The target was an anti-sigma factor antagonist from Planctomycetota, possibly a single domain of it.

Target sequence: MKIESQKYNDVMVLRLQGDFTGETLKSLEDETSNAFAAKVSGIVLDMNKVVFMDSQALEYMVDLTEQCRENTRQLKLAGLDETCTKILELTGLLPQFDTYTELTEAVKSFA

Starting minibinder: MSRLRRLRRRARRYSKLIFRLEQQYARIARNGESDDEMAIADKLLDDFIDHFRRALRAIRREQ

This is the structural model for those sequences.
């Protein structure tokens, strides 16, 4: 999984590309740690190019949500495809996330 | 936070994910699920149980 990070004001946007799996979590953990160190108000995961999530990715998403809450940060998801949406629905996690169809909508929601 | 507390938190998350997925099985069956939807659910459940067991083993080693 390839990650591109961009900061927009106090929001860190992480653009994920490829499969979101336990084998690829290290790079995401590093980027979220960098976001916390930069003291951003929120993180947006742009999932427009993510086509699969496994059980370890899902557990990490819950962990990241809790970390954001504990550090007074917001976590938002943008660009979920049909498969990833179904995975989140089947696991009962979809209502726990603030989701947006477009990346720009997610970024503007921090205003 | 100690390593043991992190492992226990992870085990609780997997346990909750397993429970939530099992609650969805009745809805999937009721809605005339496609082979794809049932296959996704079966694979996720197997993966969650596997990682739940791994977390429990790690907890035992830390105790």
């Amino acid at each position: 999984m390839k990650i591109e990070s961009q900061k927009y004001n106090d929001v860190m946007v992480l653009r994920l590309q490829g499969d979101f799996t336990g084998e690829t979590l290290k790079s995401l953990e590093d980027e979220t740690s960098n976001a916390f160190a930069a003291k951003v108000s929120g993180i947006v995961l742009d999932m427009n190019k993510v086509v699969f999530m496994d059980s370890q990715a899902l557990e990490y998403m819950v962990d990241l949500t809790e970390q954001c809450r504990e550090n007074t940060r917001q976590l938002k998801l943008a660009g979920l495809d049909e498969t990833c949406t179904k995975i989140l629905e089947l696991t009962g996690l979809l209502p726990q996330f603030d989701t947006y169809t477009e990346l720009t909508e997610a970024v503007k929601s921090f205003a | 936070m100690s390593r043991l507390r992190r492992l226990r938190r992870r085990a609780r998350r997997y346990s909750k994910l397993i429970f939530r997925l099992e609650q969805q099985y009745a809805r999937i069956a009721r809605n005339g699920e496609s082979d794809d939807e049932m296959a996704i659910a079966d694979k996720l459940l197997d993966d969650f149980i596997d990682h739940f067991r791994r977390a429990l083993r790690a907890i035992r080693r830390e105790q």

All structures and binding effects described here were computed, and none was measured.

## Trial 1: Leu44Met

Leu44, in the binder's second helix, packed against target Ile87. Carrying Leu44Met, the modelled complex appeared less stable than the starting design, which remained the working design. Methionine kept Ile87 and reached target Asp54, while binder Glu37 lost touch with target Leu90. These shifts did not clearly explain the result.

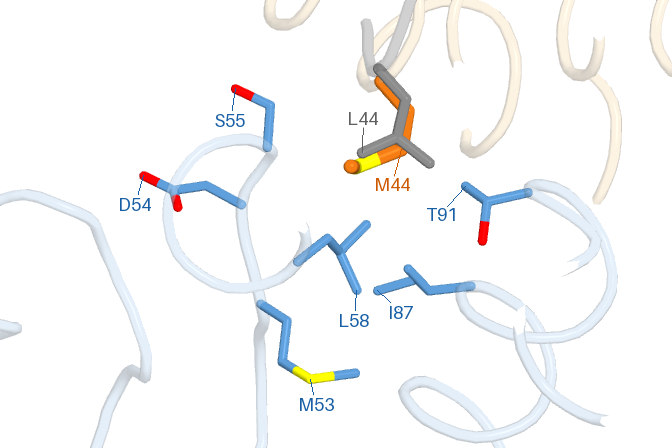
Leu44Met near target Asp54 and Ile87, with the old side chain gray, the new one orange and target residues blue. Throughout, dashed lines are the polar contacts of just the one model drawn; the discussion ignores those that don't recur across predictions.

## Trial 2: His51Ser

Binder His51, further along the second helix, hydrogen-bonded to target Ser55 and Gln56 and lay against the latter. His51Ser was predicted to be an improvement and entered the working design. Serine kept only the Ser55 bond, and binder Leu17 gained contact with target Thr91. A smaller polar side chain may have let the helices settle more comfortably.

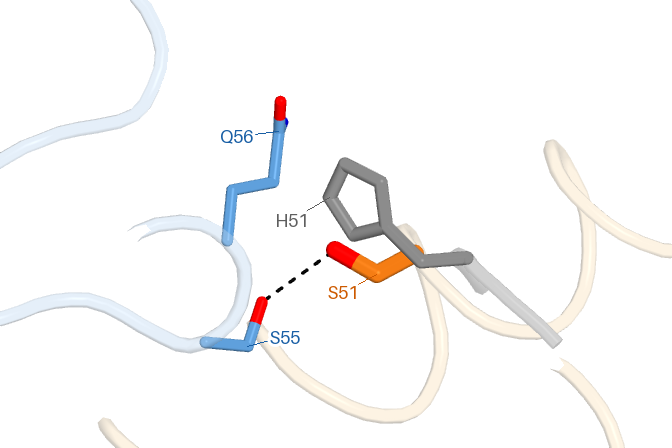
His51Ser beside target Ser55 and Gln56.

## Trial 3: Asp47Leu

Binder Asp47, in the second helix, hydrogen-bonded to the side chain and backbone of target Ser55, despite lying near the like charge of target Asp54. With Asp47Leu, the complex was expected to be far less stable, and aspartate stayed. Leucine packed against target Phe52 and Asp54, but only its backbone could bond to Ser55. The lost hydrogen bonds probably mattered more than any relief from repulsion.

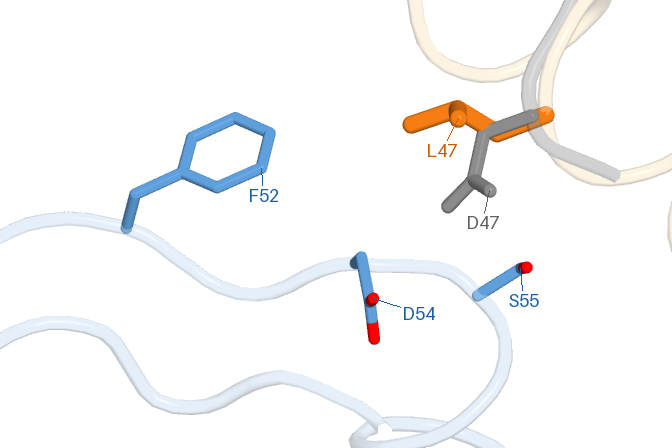
Asp47Leu with target Phe52, Asp54 and Ser55.

## Trial 4: Ile28Leu and Leu44Gln

Ile28, in the binder's first helix, grazed target Leu90, while Leu44 rested on target Ile87. Carrying Ile28Leu and Leu44Gln, the modelled complex appeared about as stable as the working design, and neither was kept. Leu28 remained peripheral. Gln44 retained Ile87 and hydrogen-bonded to the backbone of target Met53, perhaps just repaying the cost of burying a polar group.

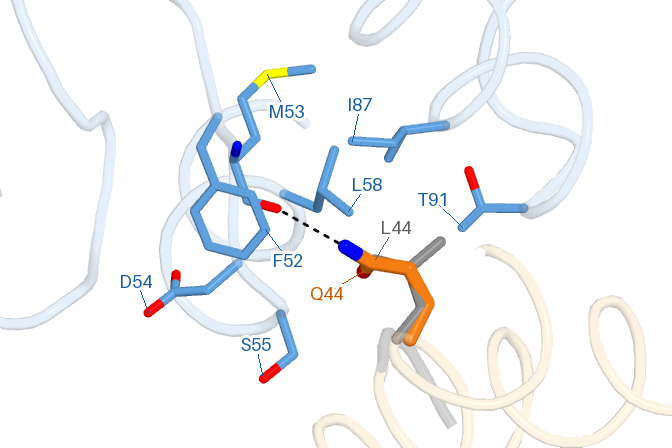
Leu44Gln near target Met53 and Ile87.

## Trial 5: Asp47Gln

This substitution replaced the binder aspartate that bonded to target Ser55 with a longer, neutral amide. Asp47Gln was predicted to be a large setback and was dropped. Glutamine lay against target Asp54 and held Ser55 only through its own backbone. Polarity alone seemed insufficient without aspartate's length and charge.

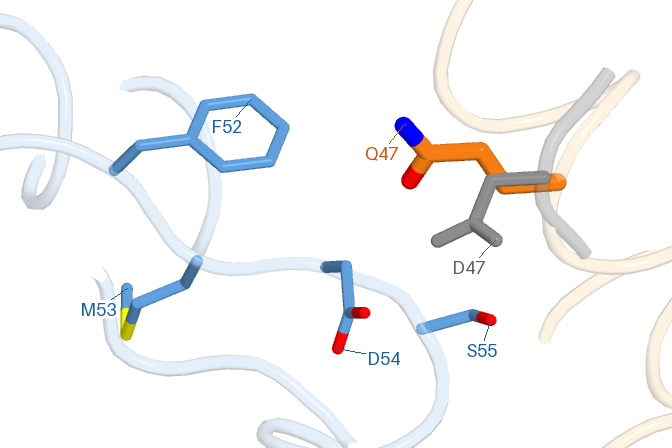
Asp47Gln beside target Asp54 and Ser55.

## Trial 6: Arg9Leu and Lys43Arg

Binder Arg9, in the first helix, formed salt bridges with target Asp63 and Glu66; Lys43, in the second, leaned on target Phe52. With Arg9Leu and Lys43Arg, the complex was expected to be about as stable as before, so the working design stood.

Leu9 made no lasting contact, and Arg43 stayed on Phe52. Binder Arg20 gained a bond to the backbone of target Thr91, while binder Tyr14 left target Ser55. The Arg9 salt bridges may have been worth little, or their loss was offset.

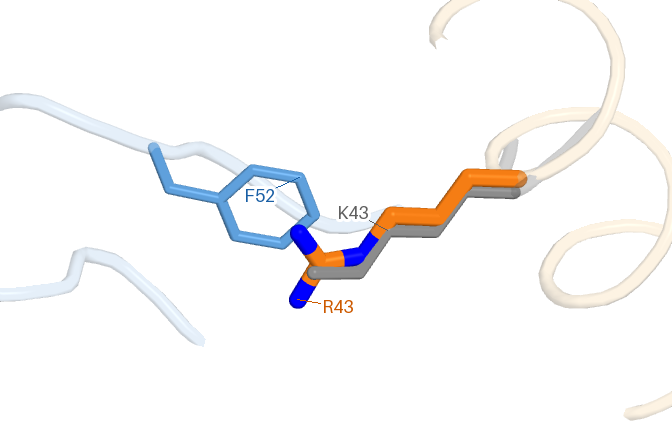
Lys43Arg against target Phe52.

## Trial 7: Glu37Val

Glu37, early in the binder's second helix, touched target Lys86 and Leu90 and formed a salt bridge with the lysine. Carrying Glu37Val, the modelled complex appeared more stable, and valine joined the working design. It kept only the packing against Lys86, so the contacts did not explain the gain. Exposed salt bridges often contribute little because water competes for both charges.

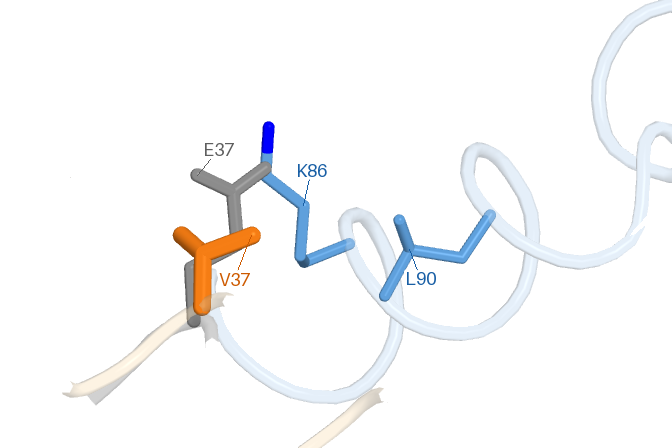
Glu37Val near target Lys86 and Leu90.

## Trial 8: Asp47Val

Here a branched, nonpolar residue replaced binder Asp47, the hydrogen-bonding partner of target Ser55. Asp47Val was computed to be a large setback and was discarded. No reliable binding arrangement emerged, so new contacts could not be read. Valine's lack of side-chain hydrogen bonding and its weak helix preference were plausible causes.

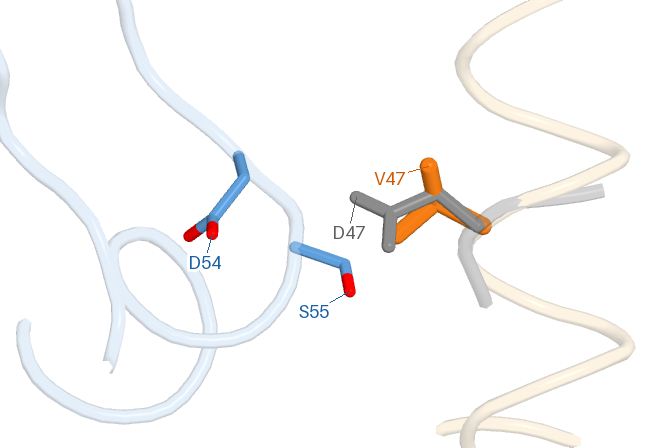
Asp47Val with target Asp54 and Ser55.

## Trial 9: Arg9Tyr

In the working design, binder Arg9 formed a salt bridge with target Asp63. With Arg9Tyr, the complex was expected to be less stable, and arginine stayed. Tyrosine instead packed against and hydrogen-bonded to target Glu66. Since Arg9Leu had removed the charge without a net penalty, albeit alongside another substitution, the rigid ring may have been the problem.

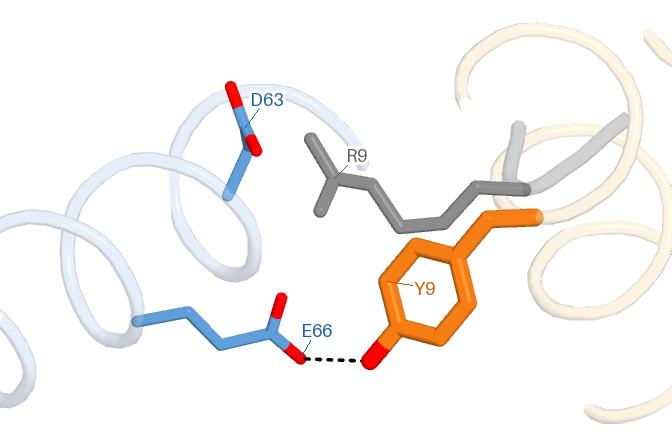
Arg9Tyr near target Asp63 and Glu66.

## Trial 10: Leu17Trp and Gln24Glu

In the binder's first helix, Leu17 touched target Leu93 and Gln24 touched target Leu90. Carrying Leu17Trp and Gln24Glu, the modelled complex appeared less stable, and both were set aside.

Glu24 stayed on Leu90, and Trp17 spread over target Leu58, Glu59, Val62 and Leu93. Binder Arg9 and Tyr14 gained polar contacts, but Arg13 lost its packing against target Glu59, Val62 and Asp63. The bulky ring may have displaced Arg13, although the new charge beside Leu90 could also have been costly.

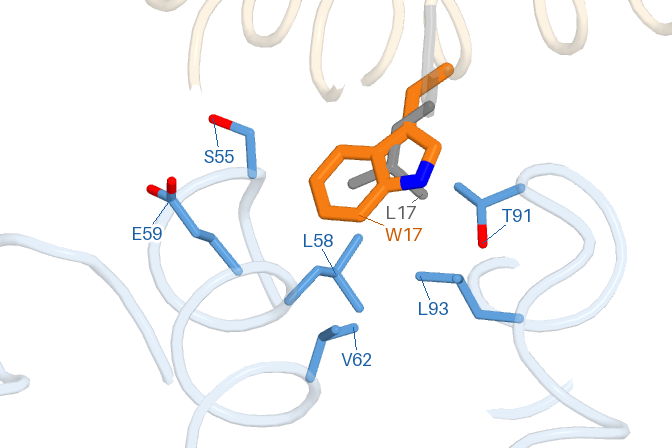
Leu17Trp among target Leu58, Glu59, Val62 and Leu93.

## Trial 11: Arg20Ser and Phe48Ala

Binder Arg20, in the first helix, lay against target Thr91; Phe48, in the second, covered target Ser55, Leu58 and Thr91. Together, Arg20Ser and Phe48Ala were predicted to be an improvement, and both were adopted.

Ser20 kept the packing and hydrogen-bonded to the Thr91 backbone, while Ala48 only brushed Ser55. Binder Asp47 lost its packing on Ser55, but binder Tyr14, Leu17 and Leu21 gained contact with target Gln56, Ser55 and Thr91, respectively. Removing bulk possibly let the first helix approach more closely, though neither substitution could be credited alone.

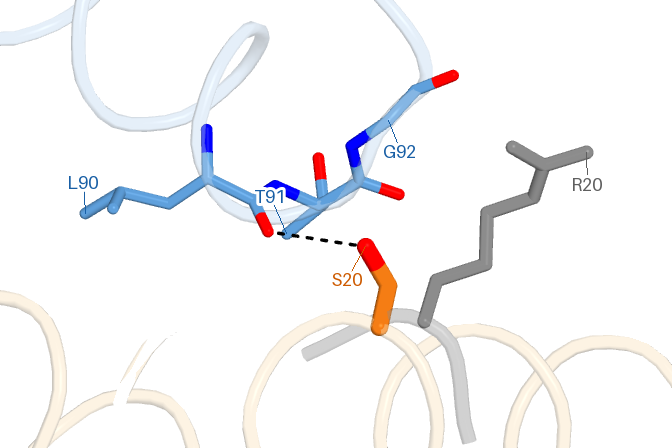
Arg20Ser near target Leu90, Thr91 and Gly92.

## Trial 12: Leu17Met and Ile40Leu

Binder Leu17 now touched target Ser55, Thr91 and Leu93, while Ile40, in the second helix, touched target Leu90. With Leu17Met and Ile40Leu, the complex was expected to be more stable, and both were carried forward.

Met17 added target Leu58 and Glu59, and Leu40 added target Lys86 and Ile87. Binder Glu33 formed a salt bridge with Lys86 and Leu44 reached Leu90, although binder Ser20, Val37 and Leu44 gave up other contacts. The pair probably filled the hydrophobic surface better, with flexible methionine perhaps fitting where tryptophan had crowded.

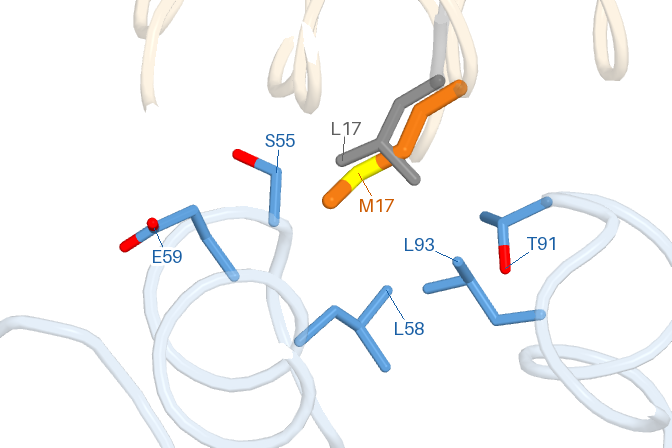
Leu17Met among target Ser55, Leu58, Glu59, Thr91 and Leu93.

## Trial 13: Arg10Lys and Gln24His

In the binder's first helix, Arg10 packed and formed a salt bridge with target Glu59, and Gln24 rested on target Leu90. Carrying Arg10Lys and Gln24His, the modelled complex appeared about as stable as the working design, which was retained.

Both positions kept their packing. His24 bonded to the backbone of target Glu89, and binder Leu21 made a backbone bond with Leu90, but the salt bridges from binder positions 10 and 33 disappeared. Gains and losses may have cancelled.

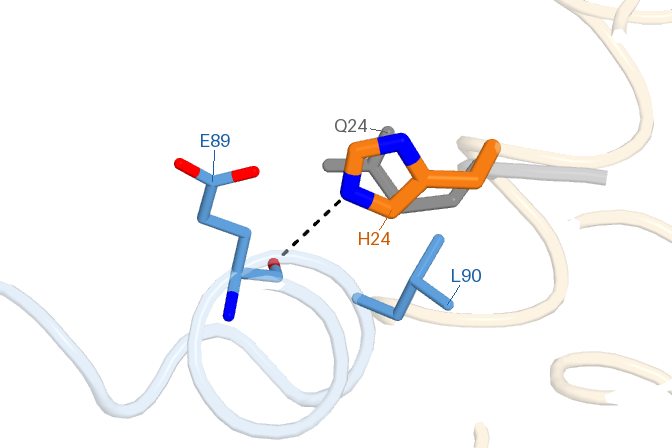
Gln24His beside target Glu89 and Leu90.

## Trial 14: Arg9Gln and Ser51Asn

Binder Arg9 now paired with target Glu66, and binder Ser51 hydrogen-bonded to target Ser55. The combination of Arg9Gln and Ser51Asn was predicted to be a wash and was not kept. Gln9 hardly reached Glu66, and binder Leu44 left target Leu90. Asn51 preserved the Ser55 bond and touched target Gln56, suggesting that another compact polar residue could serve there.

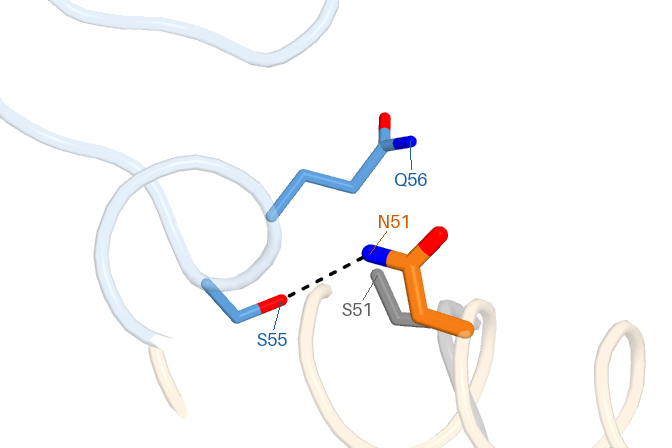
Ser51Asn beside target Ser55 and Gln56.

## Trial 15: Tyr14Arg and Ser51Gly

Tyr14, in the binder's first helix, lay across target Ser55, Gln56 and Glu59, while binder Ser51 bonded to Ser55. With Tyr14Arg and Ser51Gly, the complex was expected to be far less stable, and both were rejected.

Arg14 traded the ring's packing for a salt bridge with Glu59, and Gly51 made no persistent contact. Binder Met17 and Leu21 also lost packing. Weaker support around Ser55 was a likely cause, possibly compounded by glycine loosening the helix, but the effects could not be separated.

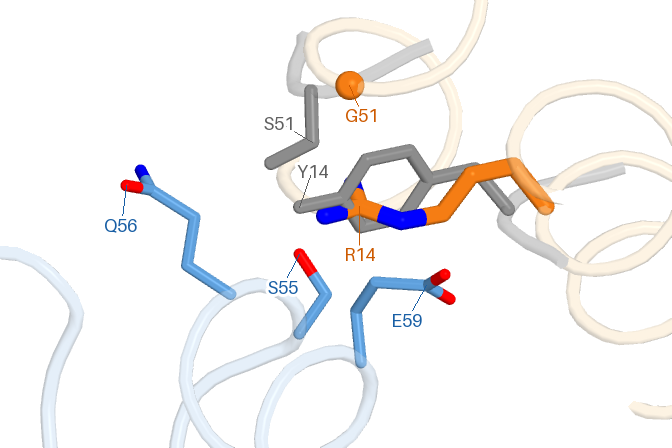
Tyr14Arg and Ser51Gly with target Ser55, Gln56 and Glu59.

## Trial 16: Asp47Arg

Binder Asp47 still bonded to target Ser55 next to the negative charge of target Asp54. Carrying Asp47Arg, the modelled complex appeared less stable, so aspartate remained. Arginine formed a salt bridge with Asp54 but lost the Ser55 bonds, and neighbouring contacts rearranged. Charge pairing may explain why the penalty was milder than with leucine, glutamine or valine, yet it apparently could not replace aspartate's hydrogen bonds.

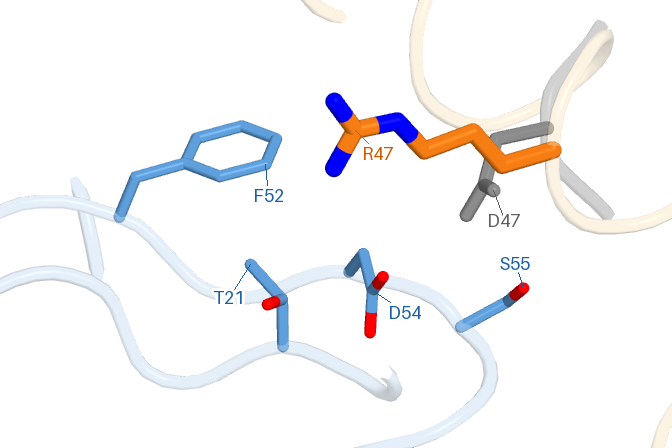
Asp47Arg near target Phe52, Asp54 and Ser55.

## What the predictions favored

The best design emerged from trial 12 and carried Leu17Met, Arg20Ser, Glu37Val, Ile40Leu, Phe48Ala and His51Ser. It was predicted to bind far better than the starting design, with a confidently modelled interface.

Final minibinder: MSRLRRLRRRARRYSKMIFSLEQQYARIARNGESDDVMALADKLLDDAIDSFRRALRAIRREQ

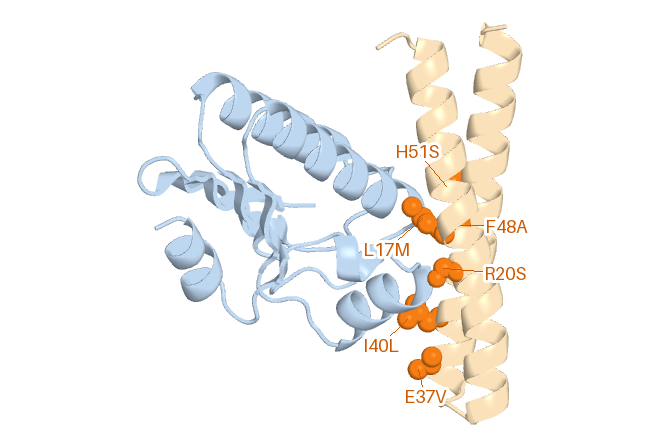
The final complex, with the target pale blue, the binder pale orange and side chains that differ from the start as orange spheres.

The predictions most clearly favored aspartate at binder position 47, hydrogen-bonded to target Ser55. They also favored a small polar residue at binder position 51 and, less certainly, the Tyr14 ring nearby.

The target's hydrophobic surface of Leu58, Ile87, Leu90, Thr91 and Leu93 suited aliphatic side chains: binder Met17, Leu21, Leu40 and Leu44. Small residues at binder positions 20 and 48 were favored as a pair, and valine was preferred to glutamate at 37. Binder Arg10 and Arg13 complemented the acidic patch of target Glu59, Asp63 and Glu66, while the salt bridge from binder Arg9 seemed dispensable.

The predictions argued against replacing binder Asp47, even to pair with target Asp54, and against tyrosine at binder position 9 or methionine at 44. Tryptophan at 17 and glycine at 51 also looked risky, though each was tried only alongside another substitution.